Designing a nanobody against acyl carrier protein

How does a binder grip a small protein covered in negative charge? Carboxylates are well solvated and costly to bury without a partner, and on this bacterial acyl carrier protein they surround a helical patch of leucine, valine and methionine. A binder must accommodate both kinds of chemistry.

Target sequence: MADFEKIKSIIVEQLGVDESEVNIDAHFINDLGADSLDTVELVMALEEEFGVEISDEIAEKIQTVGDVIKHIDSLKQ

Starting nanobody: QVQLVESGGGLVQAGGSLRLSCAASGRTSSIAVMAWFRQAPGKEREFVAAVNSSGRAVYADSVKGRFTISRDNAKNTVFLQMNSLKPEDTAVYYCAAADRVVRVRRPESYDYWGQGTQVTVSS

Structure prediction before any mutation:
């Protein structure tokens, strides 16, 4: 899917991880090595790339790659 | 082409405050992130803060709670409110901007730079 590949590309670029590590169940902090600043930077990048505003409430719910896909799809509607 | 012009630097006593401004001009519609970096004599340029177009900000740990970055998108201007200043904050402060949000704490991620404004904090 175009959005998943785009989201994966953003995650790879922001976190410096291998594409094979980026699956739907991957946890940014626990599995992908993100720190708290990395997660803020990821949210910043998603907002700009998709032209959305992610509330703090939604940002706090983003813990996995699957969370990003779900919430981005919802905000684009 | 984007030009960045900083202002607001100066001399201030420890514990004091300063507000820096940076105005972007030129082809500004593509700017996704604006940031402040600083460089003290004999040190490498270090990240201070960044803000995207939605107002989301990230701060270096050394300034968190003391500095606030903000952005006026209509004027393509970024601000840095610096409170509780310390002598260690003495540096040239540089405004930076980039067309993409990629690893915003790294200077290599920024396409445009200002010439810098001096901040001196005396004890």

All structures and outcomes here are model predictions, and none has been checked by experiment. Numbering runs sequentially along each chain and follows no antibody scheme. Substitutions are always in the nanobody, and each variant is compared with its parent, the best design so far.

Initially, the nanobody's CDR2 lies against target Leu37, Val40, Val43, Met44, Glu47 and Glu48. Its CDR3 reaches target Glu13, Gln14 and the acidic group of Asp35, Asp38 and Glu41.

Is the predicted effect of Asn52Tyr + Val104Ile on affinity enhancing, neutral or detrimental? Strongly detrimental. In the parent, Asn52 of CDR2 hydrogen-bonds to target Glu47 and the Met44 backbone, while Val104 of CDR3 sits against target Glu41. The variant has no reliable pose. A tyrosine ring may not fit the asparagine's place, though isoleucine could share the blame.

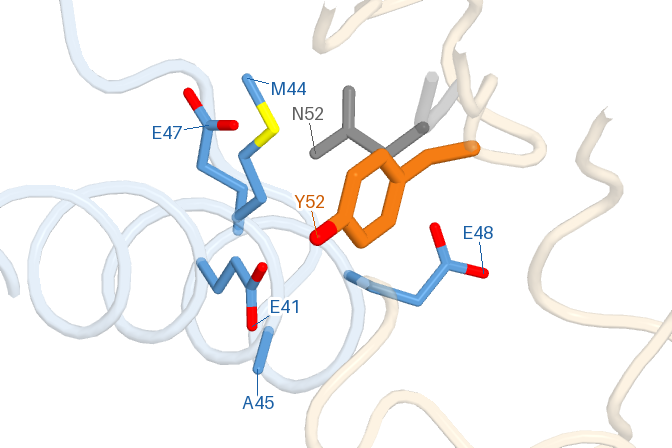
Asn52Tyr near target Met44, Glu47 and Glu48, with the old side chain gray, the new one orange and target residues blue, as in all close-ups. Dashes in these pictures mark polar contacts in a single prediction; the text counts only contacts that most of the models share.

Is Ser53Pro + Ser54Leu predicted to retain less affinity than the parent? Yes, it retains less. These CDR2 serines hydrogen-bond to target Glu48 and Glu47, respectively. Proline, lacking both a hydroxyl and a backbone NH, makes no lasting contact, and leucine merely rests against target Glu47 and Glu53. Neighbouring Asn52 also loses its bond to the target backbone. This acidic edge seems to need donors.

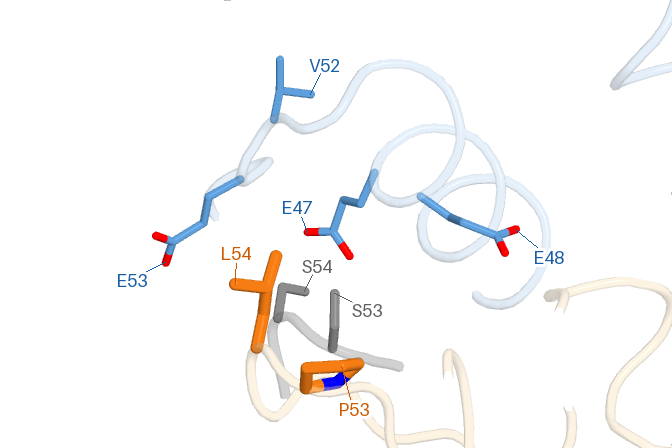
Ser53Pro and Ser54Leu beside target Glu47, Glu48 and Glu53.

Does the model have Ser54Asp + Arg103Tyr binding more tightly or more loosely? Far more loosely, with no trustworthy pose. Aspartate would put a negative charge where serine bonds to target Glu47. Tyrosine replaces a CDR3 arginine that bonds to target Gln14 and the Glu13 backbone. Either change could be responsible.

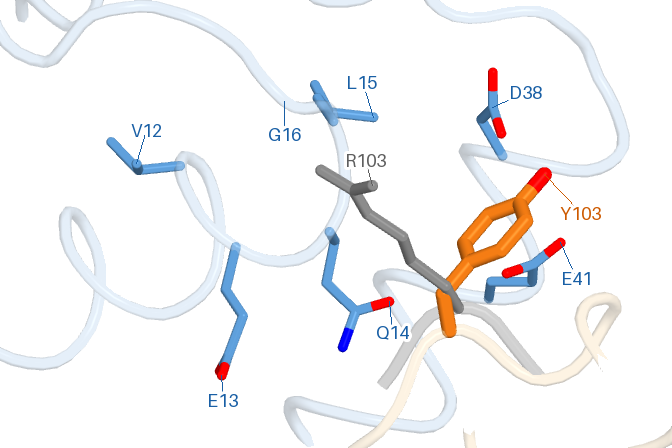
Arg103Tyr, overlaid on the parent's pose, near target Glu13, Gln14, Asp38 and Glu41.

What is the computed consequence of Ala50Gln + Arg56His + Arg105His? Greatly reduced binding. Ala50 only grazes target Met44, but Arg56 forms salt bridges with target Glu47 and Asp56, and Arg105 with target Asp35, Asp38 and Glu41. No dependable pose emerges. Histidine, shorter and mostly uncharged, probably cannot stand in for these arginines.

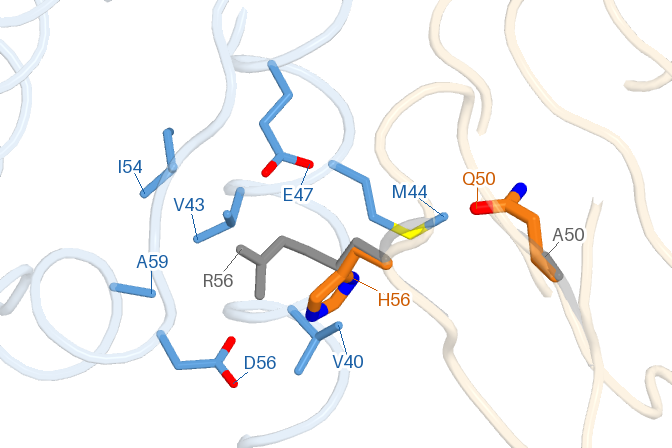
Arg56His and Ala50Gln, overlaid on the parent's pose, near target Val40, Met44, Glu47 and Asp56.

Going by the prediction, would you regret ordering Ser53Thr + Ala57Asp + Val102Ile? No, binding improves. Threonine keeps serine's hydrogen bonds to target Glu48 and adds packing, plausibly through its methyl group. Asp57, like alanine, only brushes target Val40, and Ile102 touches target Glu13 less than valine does. The nanobody's Arg100 gains a salt bridge to target Glu49. The credit cannot be divided, and all three substitutions pass into the new parent.

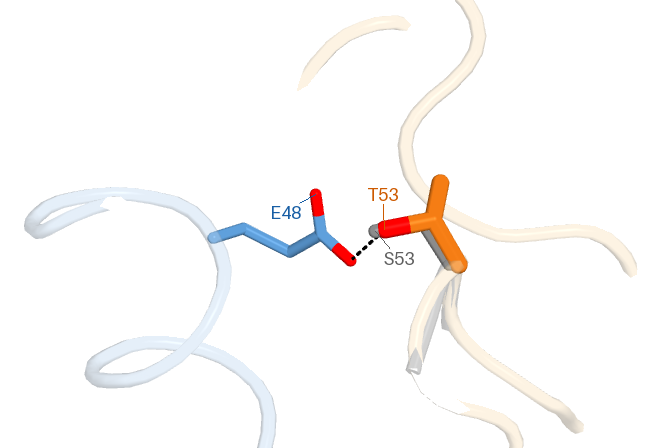
Ser53Thr beside target Glu48.

True or false: Val51Ile + Arg103Leu + Arg105Asn strengthens predicted binding? False; it becomes much weaker. Position 51 stays peripheral. Leu103 gives up target Gln14 for a backbone bond to Glu41, and Asn105 keeps contact with target Leu37 but none of arginine's salt bridges. Removing positive charge from CDR3 is the likely cost.

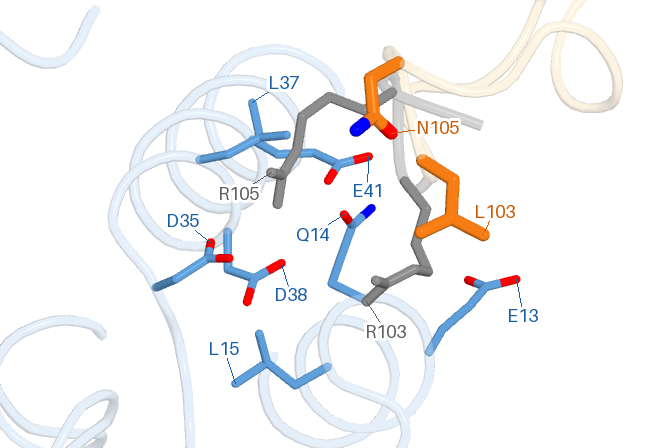
Arg103Leu and Arg105Asn near target Gln14, Asp35, Leu37, Asp38 and Glu41.

How would you classify the modelled effect of Val33Ser + Val51Ile + Arg56Lys? Detrimental. Lysine preserves the salt bridges to target Glu47 and Asp56 but loses packing against Val40. Ser33 in CDR1 loses valine's faint touch on target Met44, Ile51 changes little, and the bridge from Arg100 to target Glu49 disappears. Arginine's shape may matter alongside its charge, although this variant cannot establish that.

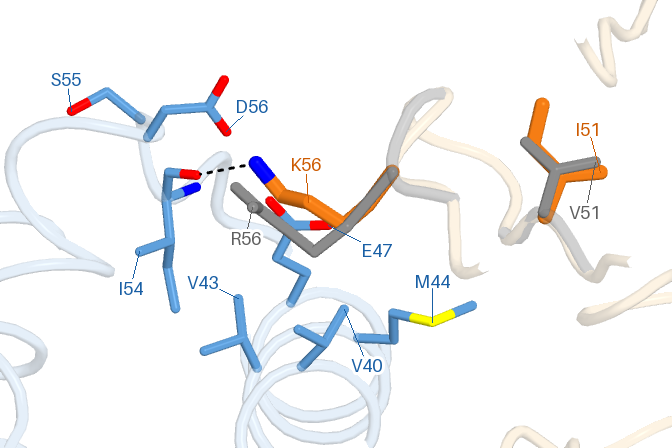
Arg56Lys and Val51Ile near target Val40, Met44, Glu47 and Asp56.

Is Val33Ala + Val101Ile expected to hold less affinity than its parent? Yes, much less. Ile101 in CDR3 keeps valine's contacts with target Gln14, Met44, Ala45 and Glu48, while Ala33 loses a marginal one with Met44. Elsewhere, Asn52 stops packing against target Glu48, and Arg100 releases Glu49. These modest shifts do not readily explain so large a drop.

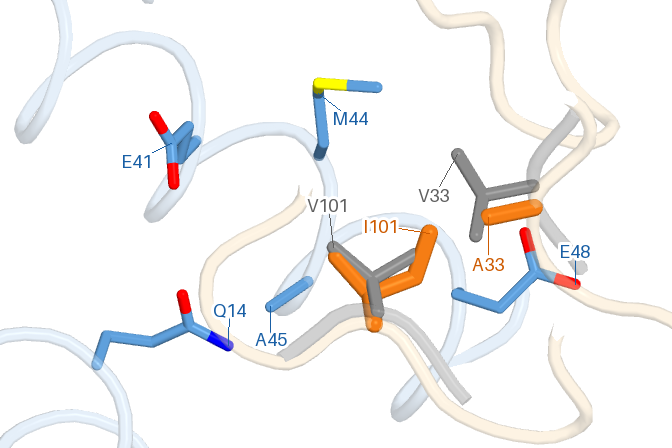
Val101Ile and Val33Ala near target Gln14, Met44, Ala45 and Glu48.

Would Val33Arg + Arg100Gly + Arg103Ile bind more tightly or more loosely in the model? Much more loosely, and its placement is uncertain. Glycine cannot make Arg100's salt bridges to target Glu13 and Glu49, and isoleucine replaces the arginine lying against target Gln14. A new arginine in CDR1 does not compensate, suggesting that the location of a charge matters.

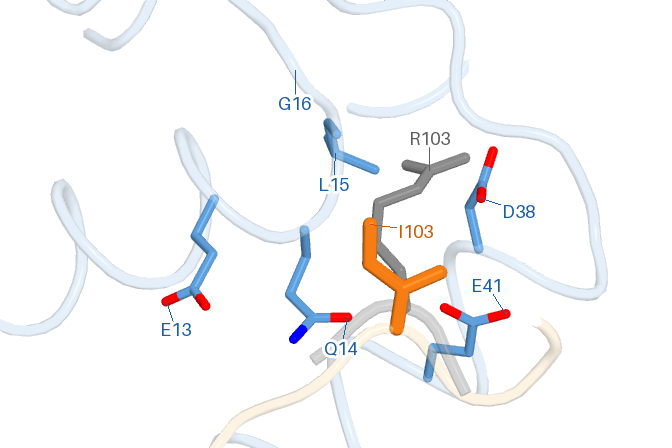
Arg103Ile near target Glu13, Gln14, Asp38 and Glu41.

How would you summarise the prediction for Val51Ala + Asp57Asn + Arg103Ser? Reduced binding. Positions 51 and 57 stay at the fringe of the interface. Ser103 only skims target Gln14, losing the packing and backbone bond that arginine has there. That is the likeliest cause, despite added packing by Ser54 and Ile102.

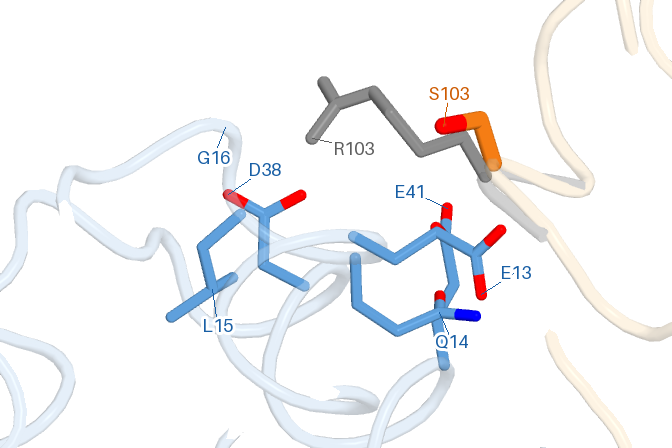
Arg103Ser near target Glu13, Gln14 and Glu41.

Is Thr53Leu + Arg103Lys + Arg105Gln an order you would regret, on computed binding? Probably; it gets far worse. Leucine keeps the backbone bond to target Glu48 but loses the hydroxyl's. Lys103 reaches target Asp38 and the Gln14 backbone, while Gln105 retains only Leu37. Lysine's new salt bridge apparently cannot make up for those lost at position 105 and the other changes.

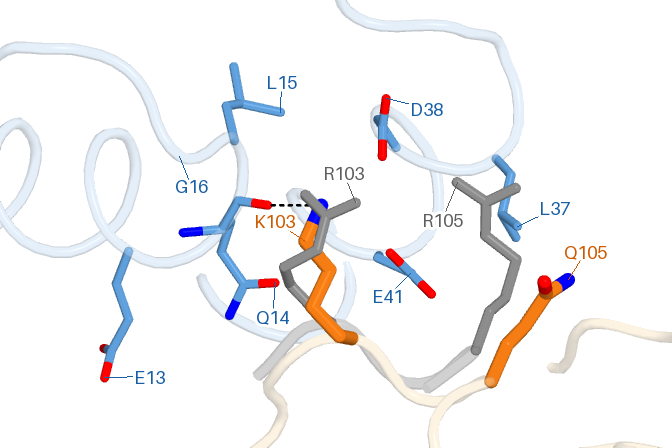
Arg103Lys and Arg105Gln near target Gln14, Leu37, Asp38 and Glu41.

True or false: the model favors Arg56Asn + Arg100Tyr + Ile102Ser? False; predicted binding falls sharply. Asn56 reaches only target Met44, and Tyr100 finds no stable partner, so the salt bridges at both positions vanish. Ser102 gains a hydrogen bond to target Glu13, but Arg103 lets go of Gln14. The new bond seems poor payment for the lost ion pairs.

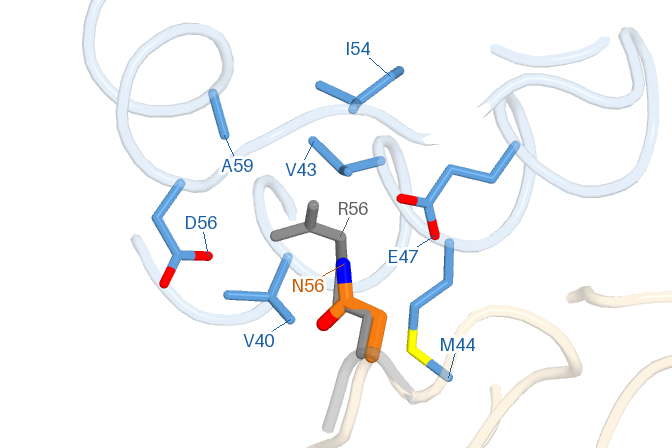
Arg56Asn near target Val43, Met44, Glu47 and Asp56.

Should Arg56Met + Arg103Asn + Arg105Phe be classed as enhancing, neutral or detrimental to predicted affinity? Severely detrimental. Methionine keeps arginine's packing against target Val40, Val43, Met44 and Glu47, and phenylalanine keeps that against Leu37 and Glu41. Asn103 trades target Gln14 for Glu41. With this packing preserved but the salt bridges gone, charge looks like the missing ingredient.

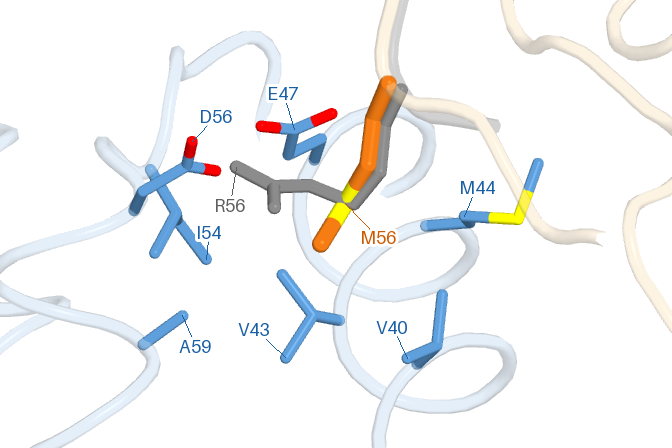
Arg56Met near target Val40, Val43, Met44 and Glu47.

Does Arg56Tyr + Val58Leu + Ile102Asn retain less computed affinity than the parent? Yes, far less. Tyrosine covers the same hydrophobic patch as arginine, without its salt bridges or its bond to the target Ile54 backbone. Leu58 shifts from target Met44 toward Glu41, and Asn102 rests against Glu13. Again, packing alone appears insufficient at position 56.

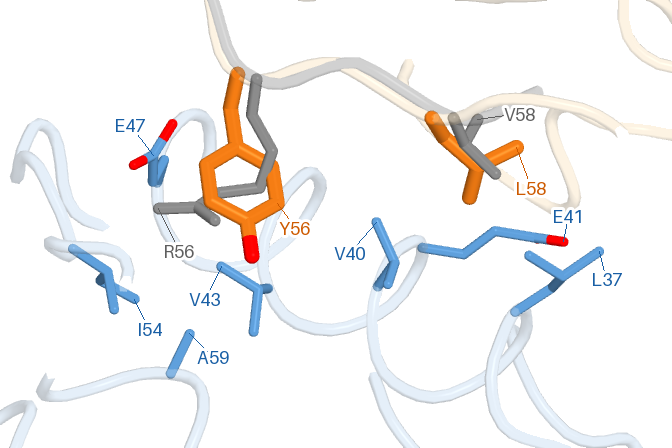
Arg56Tyr and Val58Leu near target Leu37, Val40, Glu41 and Glu47.

Is Asp57Tyr + Arg105Val predicted to bind more tightly or more loosely? More loosely. Tyr57 remains marginal beside target Val40, while Val105 touches Leu37 and leaves the acidic cluster unpaired. The nanobody's Val58, Arg100 and Arg103 also lose contacts. Since position 57 hardly engages the target, the missing arginine is the likelier cause.

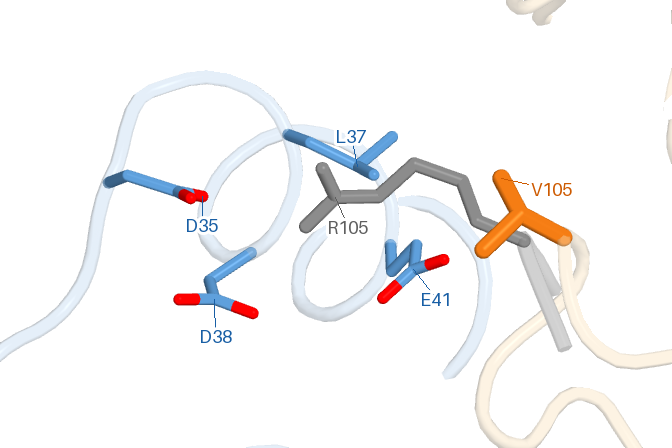
Arg105Val near target Asp35, Leu37, Asp38 and Glu41.

What does Arg56Asn + Val101Phe + Arg103Met do to modelled binding? It reduces it greatly, leaving no credible pose. The variant removes arginines from both loops and puts a large ring where valine meets target Met44, Ala45 and Glu48. Lost charge and crowding are both plausible explanations.

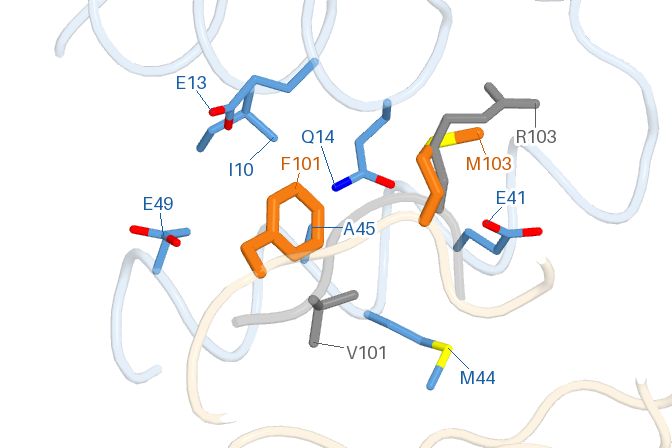
Val101Phe and Arg103Met, overlaid on the parent's pose, near target Glu13, Gln14, Met44 and Ala45.

Would the prediction make you regret ordering Tyr59Arg + Val101Ser? No, binding improves. Arg59 in CDR2, like tyrosine, only grazes target Leu37. Ser101 keeps contact with target Glu48 but gives up Gln14, Met44 and Ala45, while Ile102 settles against Glu13. The contacts do not explain the gain. Extra positive charge near an acidic target, or less bulk at position 101, may help. Both substitutions are kept.

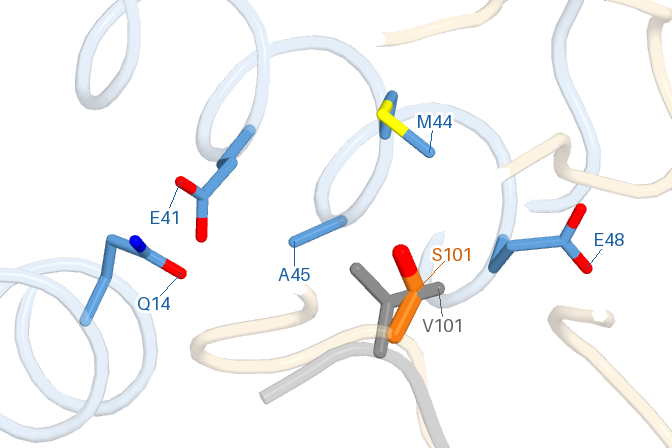
Val101Ser near target Gln14, Met44, Ala45 and Glu48.

The best design overall is therefore Ser53Thr + Ala57Asp + Tyr59Arg + Val101Ser + Val102Ile. It has a confidently modelled interface and is predicted to bind far better than the starting nanobody.

Final sequence: QVQLVESGGGLVQAGGSLRLSCAASGRTSSIAVMAWFRQAPGKEREFVAAVNTSGRDVRADSVKGRFTISRDNAKNTVFLQMNSLKPEDTAVYYCAAADRSIRVRRPESYDYWGQGTQVTVSS

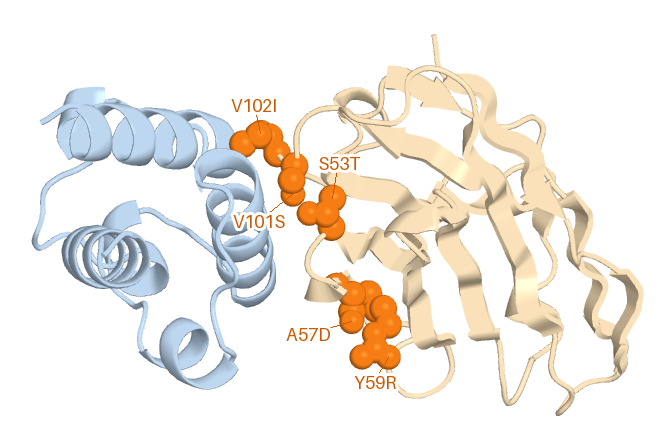
The final complex, with the target pale blue, the nanobody pale orange and the side chains that differ from the start shown as orange spheres.

What does this target want from a binder? Above all, the predictions favor well-placed arginines. Arg56 lies across target Val40, Val43 and Met44 while pairing with Glu47 and Asp56. Arg105 meets target Asp35, Asp38 and Glu41, Arg100 bridges Glu13 and Glu49, and Arg103 holds Gln14 and the Glu13 backbone. Every variant replacing one of them fares worse, even with lysine, although each also carries other substitutions.

The predictions also favor small hydrogen-bond donors at nanobody positions 52 to 54, facing target Glu47 and Glu48, and retain compact valines at 58 and 104 against the surface around Met44. Position 101 appears to suit a small residue, while 57 and 59 sit at the margin and tolerate charge. They argue against bulk at 52 or 101, proline or leucine at 53, an acid or leucine at 54, and trading a salt bridge for hydrophobic contact alone.